Changing an antibody Fv at its interface with a bacterial cytoplasmic protein

The target, a bacterial cytoplasmic protein or one domain of it: MKNVVLFAFRGDSMCFIHVLLYGIELSESGINIRVVLEGESTKLIPELYNENSPLYNLAQKAIKLNLFEGVCKACSTMMGTIEEAKKRNLNILSDMSGHAGMARFINNGFEVITF

The starting Fv: VH: QVQLVQSGAEVKKPGSSVKVSCKASGGSISELMVSWVRQAPGQGLEWMGWILQAHDLLNYAQKFQGRVIITADESSNTAYMELNSLKSEDTAVYYCAKIYHNLGIPGSRDNTLYMDIWGQGTMVTVSS VL: DIVLTQTPLSLPVSLGDQASISCRSSQSLLESDGNNALHWYLQKPGQSPKLLIYKASDRYSGVPDRFSGSGSGTDFTLKISRVEAEDLGVYFCSQLQFLIPVTFGAGTKLELK

A model of the two together, with the target as the first chain:
């Protein structure tokens, strides 16, 4: 089984749709896929759980597939979404100086793709 | 070129439902971002919601949340807007409109969205 | 929701006049890509709305160059350099952004004096 992790850095919601679409497509193809929210994408955390958001249906599908590895602690703090992430039981990642690191994925045979 | 053709006028009683159809030609409905907008007689335009079925995206205006259902059927190439629990103030012309978008192009930095192609409109009259 | 305020609501003109319609937004419409999410439509009597201007200033295909749009952020203007009979109708501004509920201005009726 191939291992892939998507790191989402950009906060552009229309770009983020493709992170969700690729995550779902790869999961349904039998690939071990994880998604990490980094950078400005952490501002989108409330939209993932907002049933009035156009992102909701895709986000909830990704959640049901257990695609989200976690969110960057430092970045979500800066974007003001850390408390929402904790409330929703998302993993808070801080293994690289308070940010979500890549090394543990690379060391475990993951291909890292950034958005 | 995409064209949108809507179902004919309807007369409804309060408390009933209406389902307006919007048939596309020149493109697949599932890949079109289709918006619904209504206009009461002599009034302005009021957005109701939009759907992009290929990406499982759906957005409803808060005012209509719980009363409106927007769907698309790829086999008939038709979008639908169903409005439930009709009231006399729901009397309006209902339009479908295509929203231009670049969501089918990964990596695009173009966030532009605008309604470029409109259906001819469907008059729905709710009389008590 | 973002409120769009159009002025004037009624604009009586003679053919050949210059016409100017204002749309003011309660929040900035300048998006991160540098584009303004403000669009102009014309609805002629008995017809569907038709797109005239998108992204505040870009003319849609087939729209005559007597139509021009300007502005950024919160203040936008549509100008018609010389009004023709086919320009009569109601002009709407609209904002459309992916995460934001779509809204329209109340409309400006361009009509003969």
């Amino acid at each position: 089984m191939k291992n892939v992790v998507l790191f989402a850095f950009r906060g552009d919601s229309m770009c983020f749709i493709h992170v969700l679409l690729y995550g779902i497509e790869l999961s349904e193809s039998g690939i071990n896929i994880r998604v990490v929210l980094e950078g400005e994408s952490t501002k989108l955390i409330p939209e993932l759980y907002n049933e009035n958001s156009p992102l909701y249906n895709l986000a909830q599908k990704a959640i049901k597939l257990n695609l989200f590895e976690g969110v960057c602690k430092a970045c979500s703090t800066m974007m003001g979404t850390i408390e929402e992430a904790k409330k929703r039981n998302l993993n808070i990642l801080s293994d690289m100086s308070g940010h979500a690191g890549m090394a543990r994925f690379i060391n475990n045979g993951f291909e890292v793709i950034t958005f | 070129q995409v064209q949108l053709v809507q179902s004919g006028a309807e007369v409804k009683k309060p408390g009933s439902s209406v389902k307006v159809s919007c048939k596309a030609s020149g493109g697949s409905i599932s890949e079109l971002m289709v918006s619904w907008v209504r206009q009461a007689p002599g009034q302005g335009l009021e957005w109701m919601g939009w759907i992009l079925q290929a990406h499982d995206l759906l957005n409803y205006a808060q005012k209509f949340q719980g009363r409106v259902i927007i769907t698309a059927d790829e086999s008939s190439n038709t979008a639908y807007m169903e409005l439930n629990s009709l009231k006399s103030e729901d009397t309006a012309v209902y339009y479908c409109a295509k929203i231009y978008h670049n969501l089918g192009i990964p990596g695009s930095r173009d966030n532009t969205l605008y309604m470029d192609i409109w259906g001819q409109g469907t008059m729905v009259t709710v009389s008590s | 929701d973002i409120v769009l305020t159009q002025t004037p609501l009624s604009l009586p003109v003679s053919l050949g006049d210059q016409a100017s319609i204002s749309c003011r937004s309660s929040q900035s419409l300048l998006e991160s890509d540098g584009n303004n999410a403000l669009h102009w439509y014309l609805q002629k009597p008995g017809q569907s709305p038709k797109l005239l201007i998108y992204k505040a200033s870009d003319r849609y295909s087939g729209v005559p160059d007597r139509f021009s749009g300007s502005g950024s952020g919160t203040d936008f203007t549509l100008k018609i350099s010389r009004v023709e009979a086919e320009d009569l109708g109601v002009y709407f501004c609209s904002q459309l952004q992916f995460l934001i509920p779509v809204t329209f201005g109340a409309g400006t009726k361009l009509e003969l004096k």

The site is largely helical. On the target it includes Ser13, Met14, Ile17, His18, Leu21 and Tyr22, along with Glu47, Leu55, Asn57 and Leu58, while loops supply Arg10, Asp12, Asn52, Ser53 and Pro54. The binder meets it mainly with CDR-H2, CDR-H3 and CDR-L3.

Binder residues are marked HC (heavy chain) or LC (light chain) and numbered sequentially along each chain; unmarked residues are the target's. Every structure here is a computed model, and every outcome is a prediction from those models, not a measurement. Each round is compared with the reference, the best design so far.

Round 1 makes HC H55Y in CDR-H2, which, per the model, probably boosts affinity. Both histidine and tyrosine rest against Leu21, and neighbouring HC Asp56 now also touches Asn57. A larger, less polar ring plausibly covers the leucine better. This variant becomes the reference.

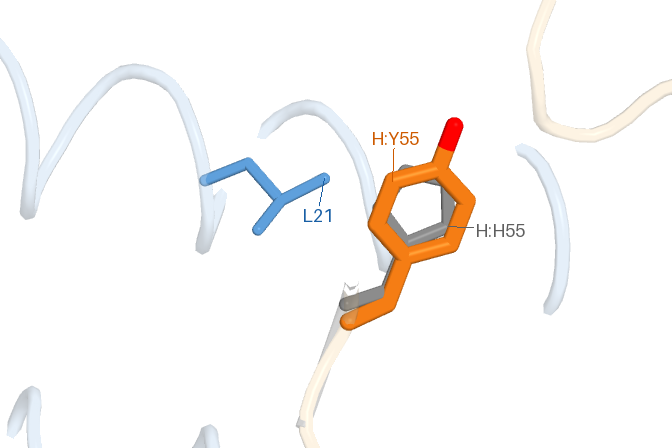
HC H55Y beside Leu21, with the old side chain in gray, the new one in orange and target residues in blue. In every panel, a dashed line is a polar contact in that particular model; the text goes by what most predictions agree on, which may be fewer bonds.

Round 2 tries LC F98V in CDR-L3, and the predicted binding is looser. The phenylalanine spans Ser13, Met14, Ile17, Pro54 and Leu55, bridging the two sides of the site. Valine reaches only Ser13 and Met14, and HC Pro106 loses His18 as well. Valine is hydrophobic too, but seems too short to make the bridge, so phenylalanine stays.

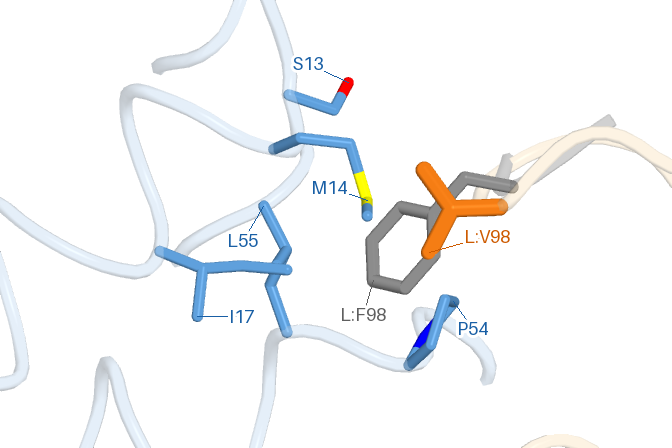
LC F98V with Ser13, Met14, Ile17, Pro54 and Leu55.

In round 3, the HC N59D variant is expected to keep about the affinity of the reference. Asparagine and aspartate have nearly the same shape, and both lie against Pro54 from CDR-H2. The added charge makes no evident difference, and the change is not kept.

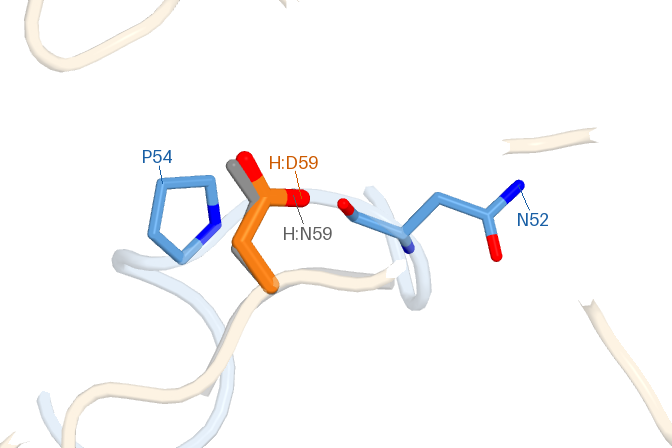
HC N59D near Asn52 and Pro54.

Round 4 brings HC L113I in CDR-H3, and the modelled affinity falls. Isoleucine still touches Met14, as leucine does, but HC Asn111 loses its own contact with that methionine. Isoleucine branches closer to the backbone, which may disturb how the loop settles around Met14. Leucine is retained.

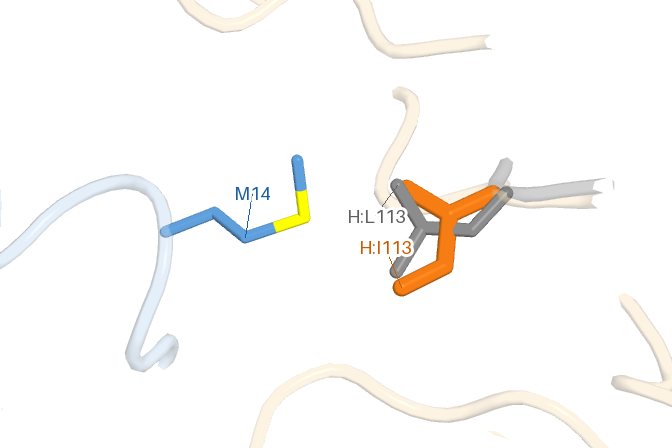
HC L113I beside Met14.

With HC Y55V in round 5, the predicted hold on the target loosens. Valine still meets Leu21, so the contact partner alone does not explain the loss. A small branched side chain probably covers less of the leucine than a broad ring does. Tyrosine stays.

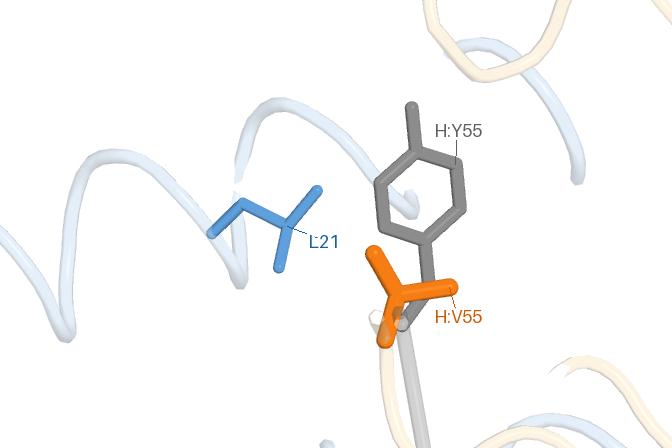
HC Y55V beside Leu21.

Round 6 tests LC L99H in CDR-L3, which the model suggests lowers affinity. Leucine sits against Ser13, Glu47 and Pro54. Histidine keeps Pro54 and forms a hydrogen bond to Ser13, but gives up Glu47. The new bond apparently does not make up for replacing a nonpolar chain with a rigid polar ring, and the change is dropped.

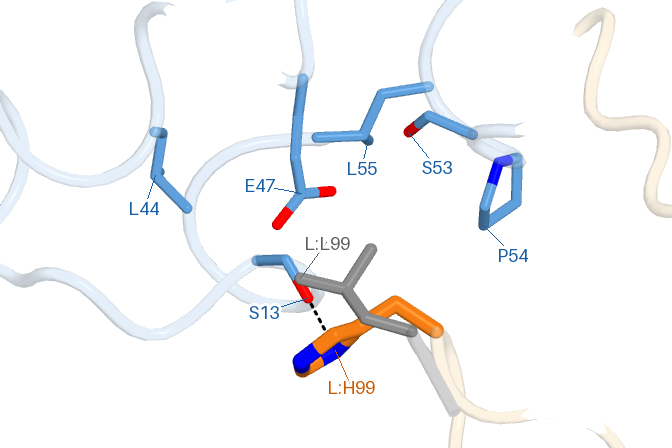
LC L99H among Ser13, Glu47, Pro54 and Leu55.

Round 7 makes HC R109Q in CDR-H3, and the computed binding is about level with the reference. The arginine lies close to Arg10, positive beside positive, while neutral glutamine only grazes it. Any relief from repulsion may be offset by lost contact, or the repulsion may simply be small. The reference stands.

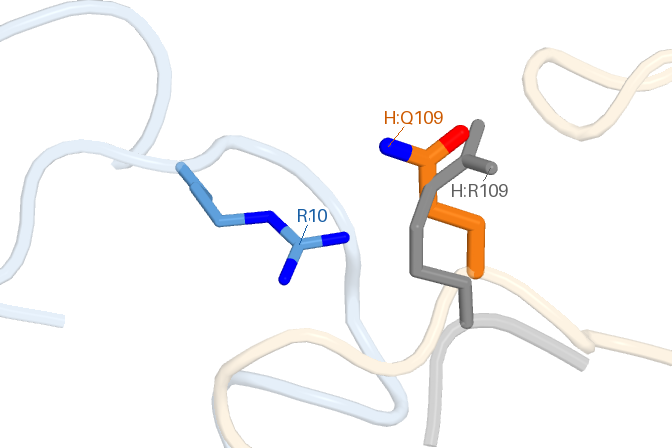
HC R109Q near Arg10.

In round 8, the HC L57F variant is predicted to lose affinity. This CDR-H2 leucine nestles against the target's Ile17 and Leu58. Phenylalanine keeps both and adds Pro54, and HC Asp56 gains a backbone hydrogen bond with Asn57. Elsewhere, however, HC Leu103 loses Ile17, HC Leu113 loses Met14 and LC Phe98 loses Ser13. The bulkier ring seems to make its local gains by shifting the other loops, so leucine stays.

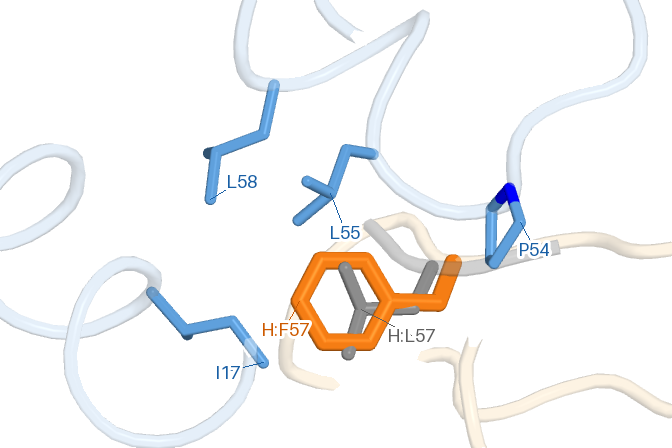
HC L57F with the target's Ile17, Pro54, Leu55 and Leu58.

With LC L99M in round 9, the modelled affinity stays about where it was. Methionine preserves leucine's contacts with Ser13, Glu47 and Pro54 and also reaches Leu55. Taken with the histidine result, this suggests that the position suits a nonpolar, adaptable chain, with little reward for extra reach. Leucine is kept.

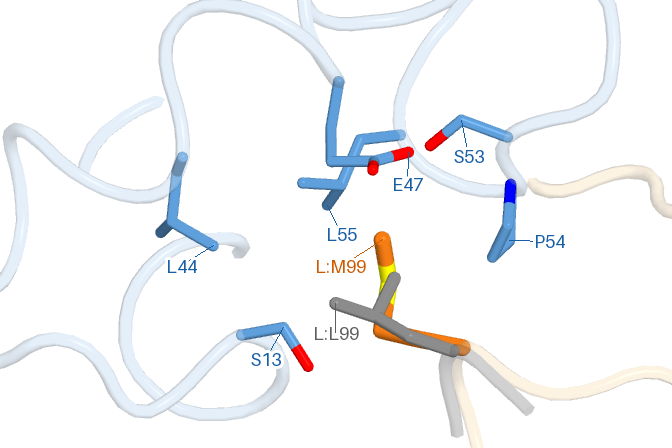
LC L99M among Ser13, Glu47, Pro54 and Leu55.

Round 10 combines HC D56N, HC L58K, HC L113F and LC F98Y, and the predicted hold loosens greatly. In the reference, HC Asp56 touches the target's Asn57 and Leu58, HC Leu58 brushes Ser53, Pro54 and Asn57, HC Leu113 meets Met14, and LC Phe98 bridges the site. The model cannot place the variant reliably, so its contacts are unknown. Enlarging both side chains beside Met14 could crowd it, but no single change can be blamed from this round. None is kept.

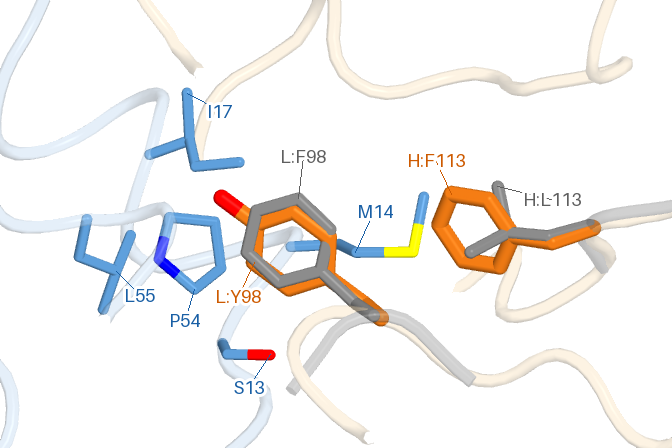
LC F98Y and HC L113F laid onto the earlier design's pose, with Ser13, Met14, Ile17, Pro54 and Leu55.

Round 11 takes LC F98Y alone, and by the model's estimate it lowers affinity. Tyrosine keeps Ser13 and Ile17 but loses Met14, Pro54 and Leu55. In CDR-H3, HC Pro106 leaves His18, and HC Asn111 and HC Leu113 both leave Met14. The added hydroxyl probably fits poorly in these snug, mostly nonpolar surroundings. This loss is smaller than that of round 10, so the other changes likely contributed there. Phenylalanine stays.

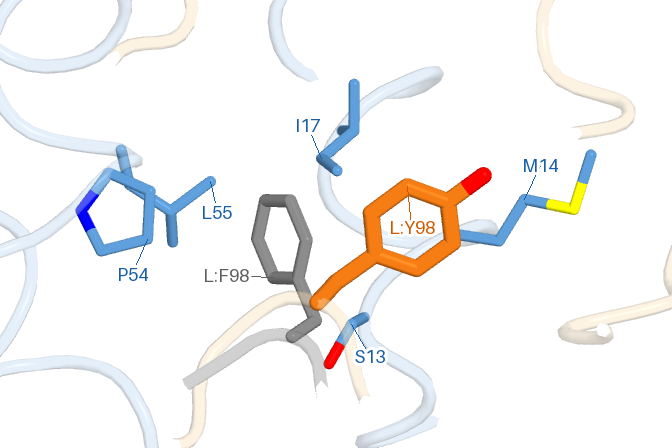
LC F98Y with Ser13, Met14, Ile17, Pro54 and Leu55.

Round 12 makes HC I105E in CDR-H3, and the predicted binding is tighter. Isoleucine only skims His18, and glutamate has no lasting contact with the target, so the contacts do not explain the gain. A charged side chain may simply suit a position left open to water. This variant becomes the reference.

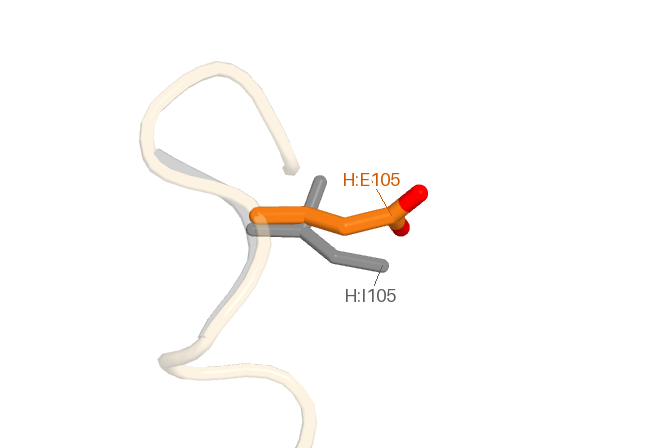
HC I105E, with no target residue close enough to be drawn.

In round 13, the HC Y55T variant is expected to lose a great deal of affinity. Threonine, like tyrosine, touches Leu21. It is about the size of valine but carries a hydroxyl in place of a methyl, so it probably offers the leucine a surface that is both small and polar. Tyrosine remains.

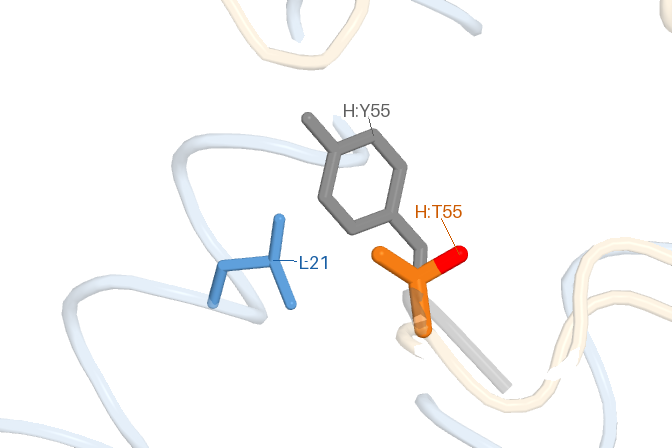
HC Y55T beside Leu21.

With HC L57R in round 14, the computed affinity falls steeply. In the current reference this leucine rests on the target's Leu58; with arginine, the model finds no dependable arrangement of the complex. A long, charged chain is likely a poor match for a nonpolar spot where even phenylalanine seems too bulky. The change is discarded.

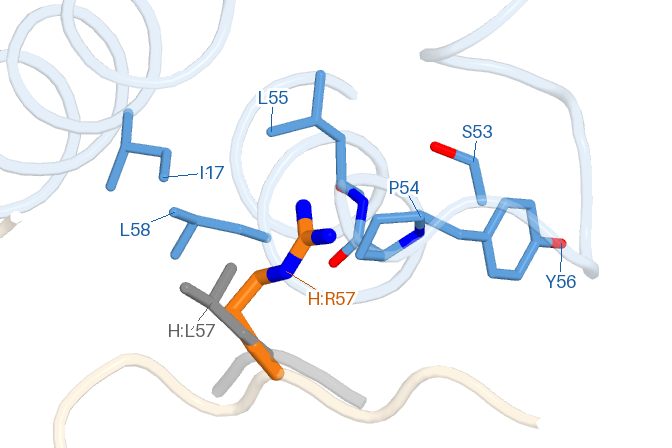
HC L57R laid onto the earlier design's pose, near the target's Ile17, Pro54, Leu55 and Leu58.

With HC G104S in round 15, the modelled hold on the target is essentially unchanged. Neither glycine nor serine makes a persistent target contact from this part of CDR-H3, and the loop appears to tolerate a small side chain. Glycine is kept.

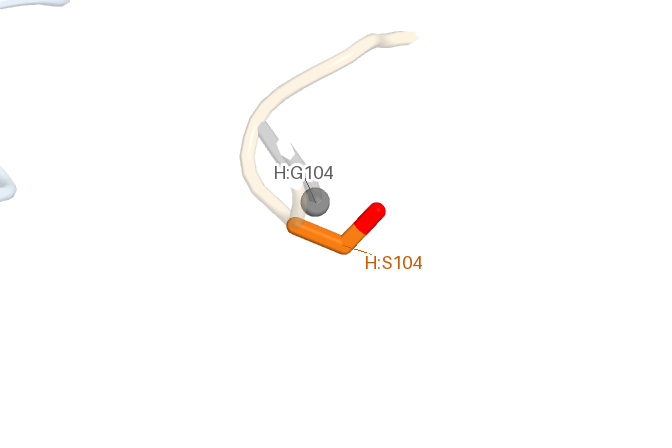
HC G104S, with no target residue close enough to be drawn.

Round 16 combines HC L58I, HC N59M, HC G107F and LC I100N, which together, per the model, probably boost affinity. HC Ile58 brushes Ser53, Pro54 and Asn57 just as leucine did, and HC Met59 takes over asparagine's contact with Pro54. HC position 107 and LC position 100 have no stable target contact before or after. Nearby, HC Asp56 gains a hydrogen bond to Asn57. That bond could help, as could a more nonpolar partner for the proline ring, but no change can be credited alone. All are carried forward.

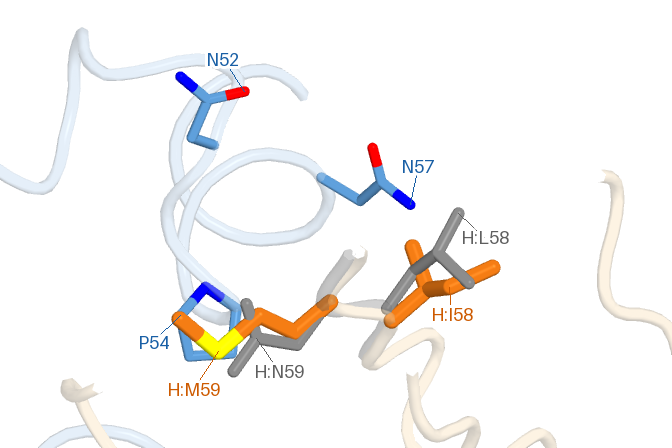
HC L58I and HC N59M near Asn52, Pro54 and Asn57.

The round 16 variant is the best design overall, with a confidently modelled interface and predicted binding far stronger than at the start. It carries HC H55Y, L58I, N59M, I105E and G107F, plus LC I100N.

Its sequence: VH: QVQLVQSGAEVKKPGSSVKVSCKASGGSISELMVSWVRQAPGQGLEWMGWILQAYDLIMYAQKFQGRVIITADESSNTAYMELNSLKSEDTAVYYCAKIYHNLGEPFSRDNTLYMDIWGQGTMVTVSS VL: DIVLTQTPLSLPVSLGDQASISCRSSQSLLESDGNNALHWYLQKPGQSPKLLIYKASDRYSGVPDRFSGSGSGTDFTLKISRVEAEDLGVYFCSQLQFLNPVTFGAGTKLELK

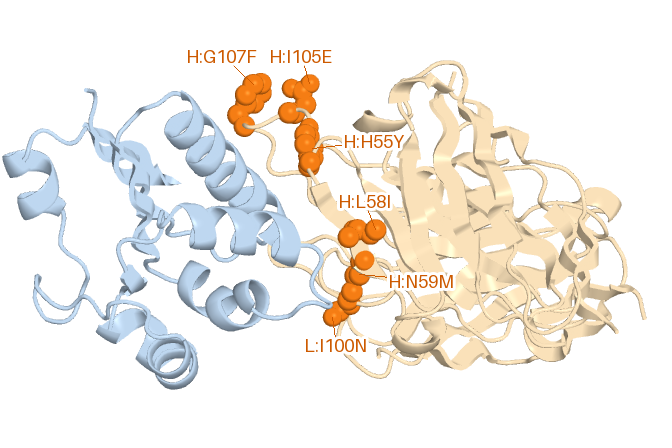
The whole final complex, with the target in pale blue, the binder in pale orange and side chains that differ from the start as orange spheres.

For this target, the predictions favor closely fitted nonpolar side chains over Met14, Ile17, Leu21, Pro54, Leu55 and Leu58. They favor phenylalanine at LC 98 to bridge the site, a broad ring such as tyrosine at HC 55 over Leu21, leucine at HC 57 against the target's Leu58, leucine at HC 113 against Met14, and leucine or methionine at LC 99. HC Trp50 on Pro54 and HC Leu103 on Met14 and Ile17, with its backbone bond to His18, also belong to the interface, though neither is varied.

The margins look more forgiving. Glutamate is favored over isoleucine at HC 105, HC positions 59, 104 and 109 accept the polar swaps tried, and the best model has hydrogen bonds from HC Asp56 to Asn57 and from HC Asn111 to Asp12. The predictions argue against small branched residues at HC 55, extra bulk or positive charge at HC 57, isoleucine at HC 113, a shorter chain or added hydroxyl at LC 98, and histidine at LC 99. Above all, they disfavor gaining a local contact at the cost of the packing around Met14 and Ile17.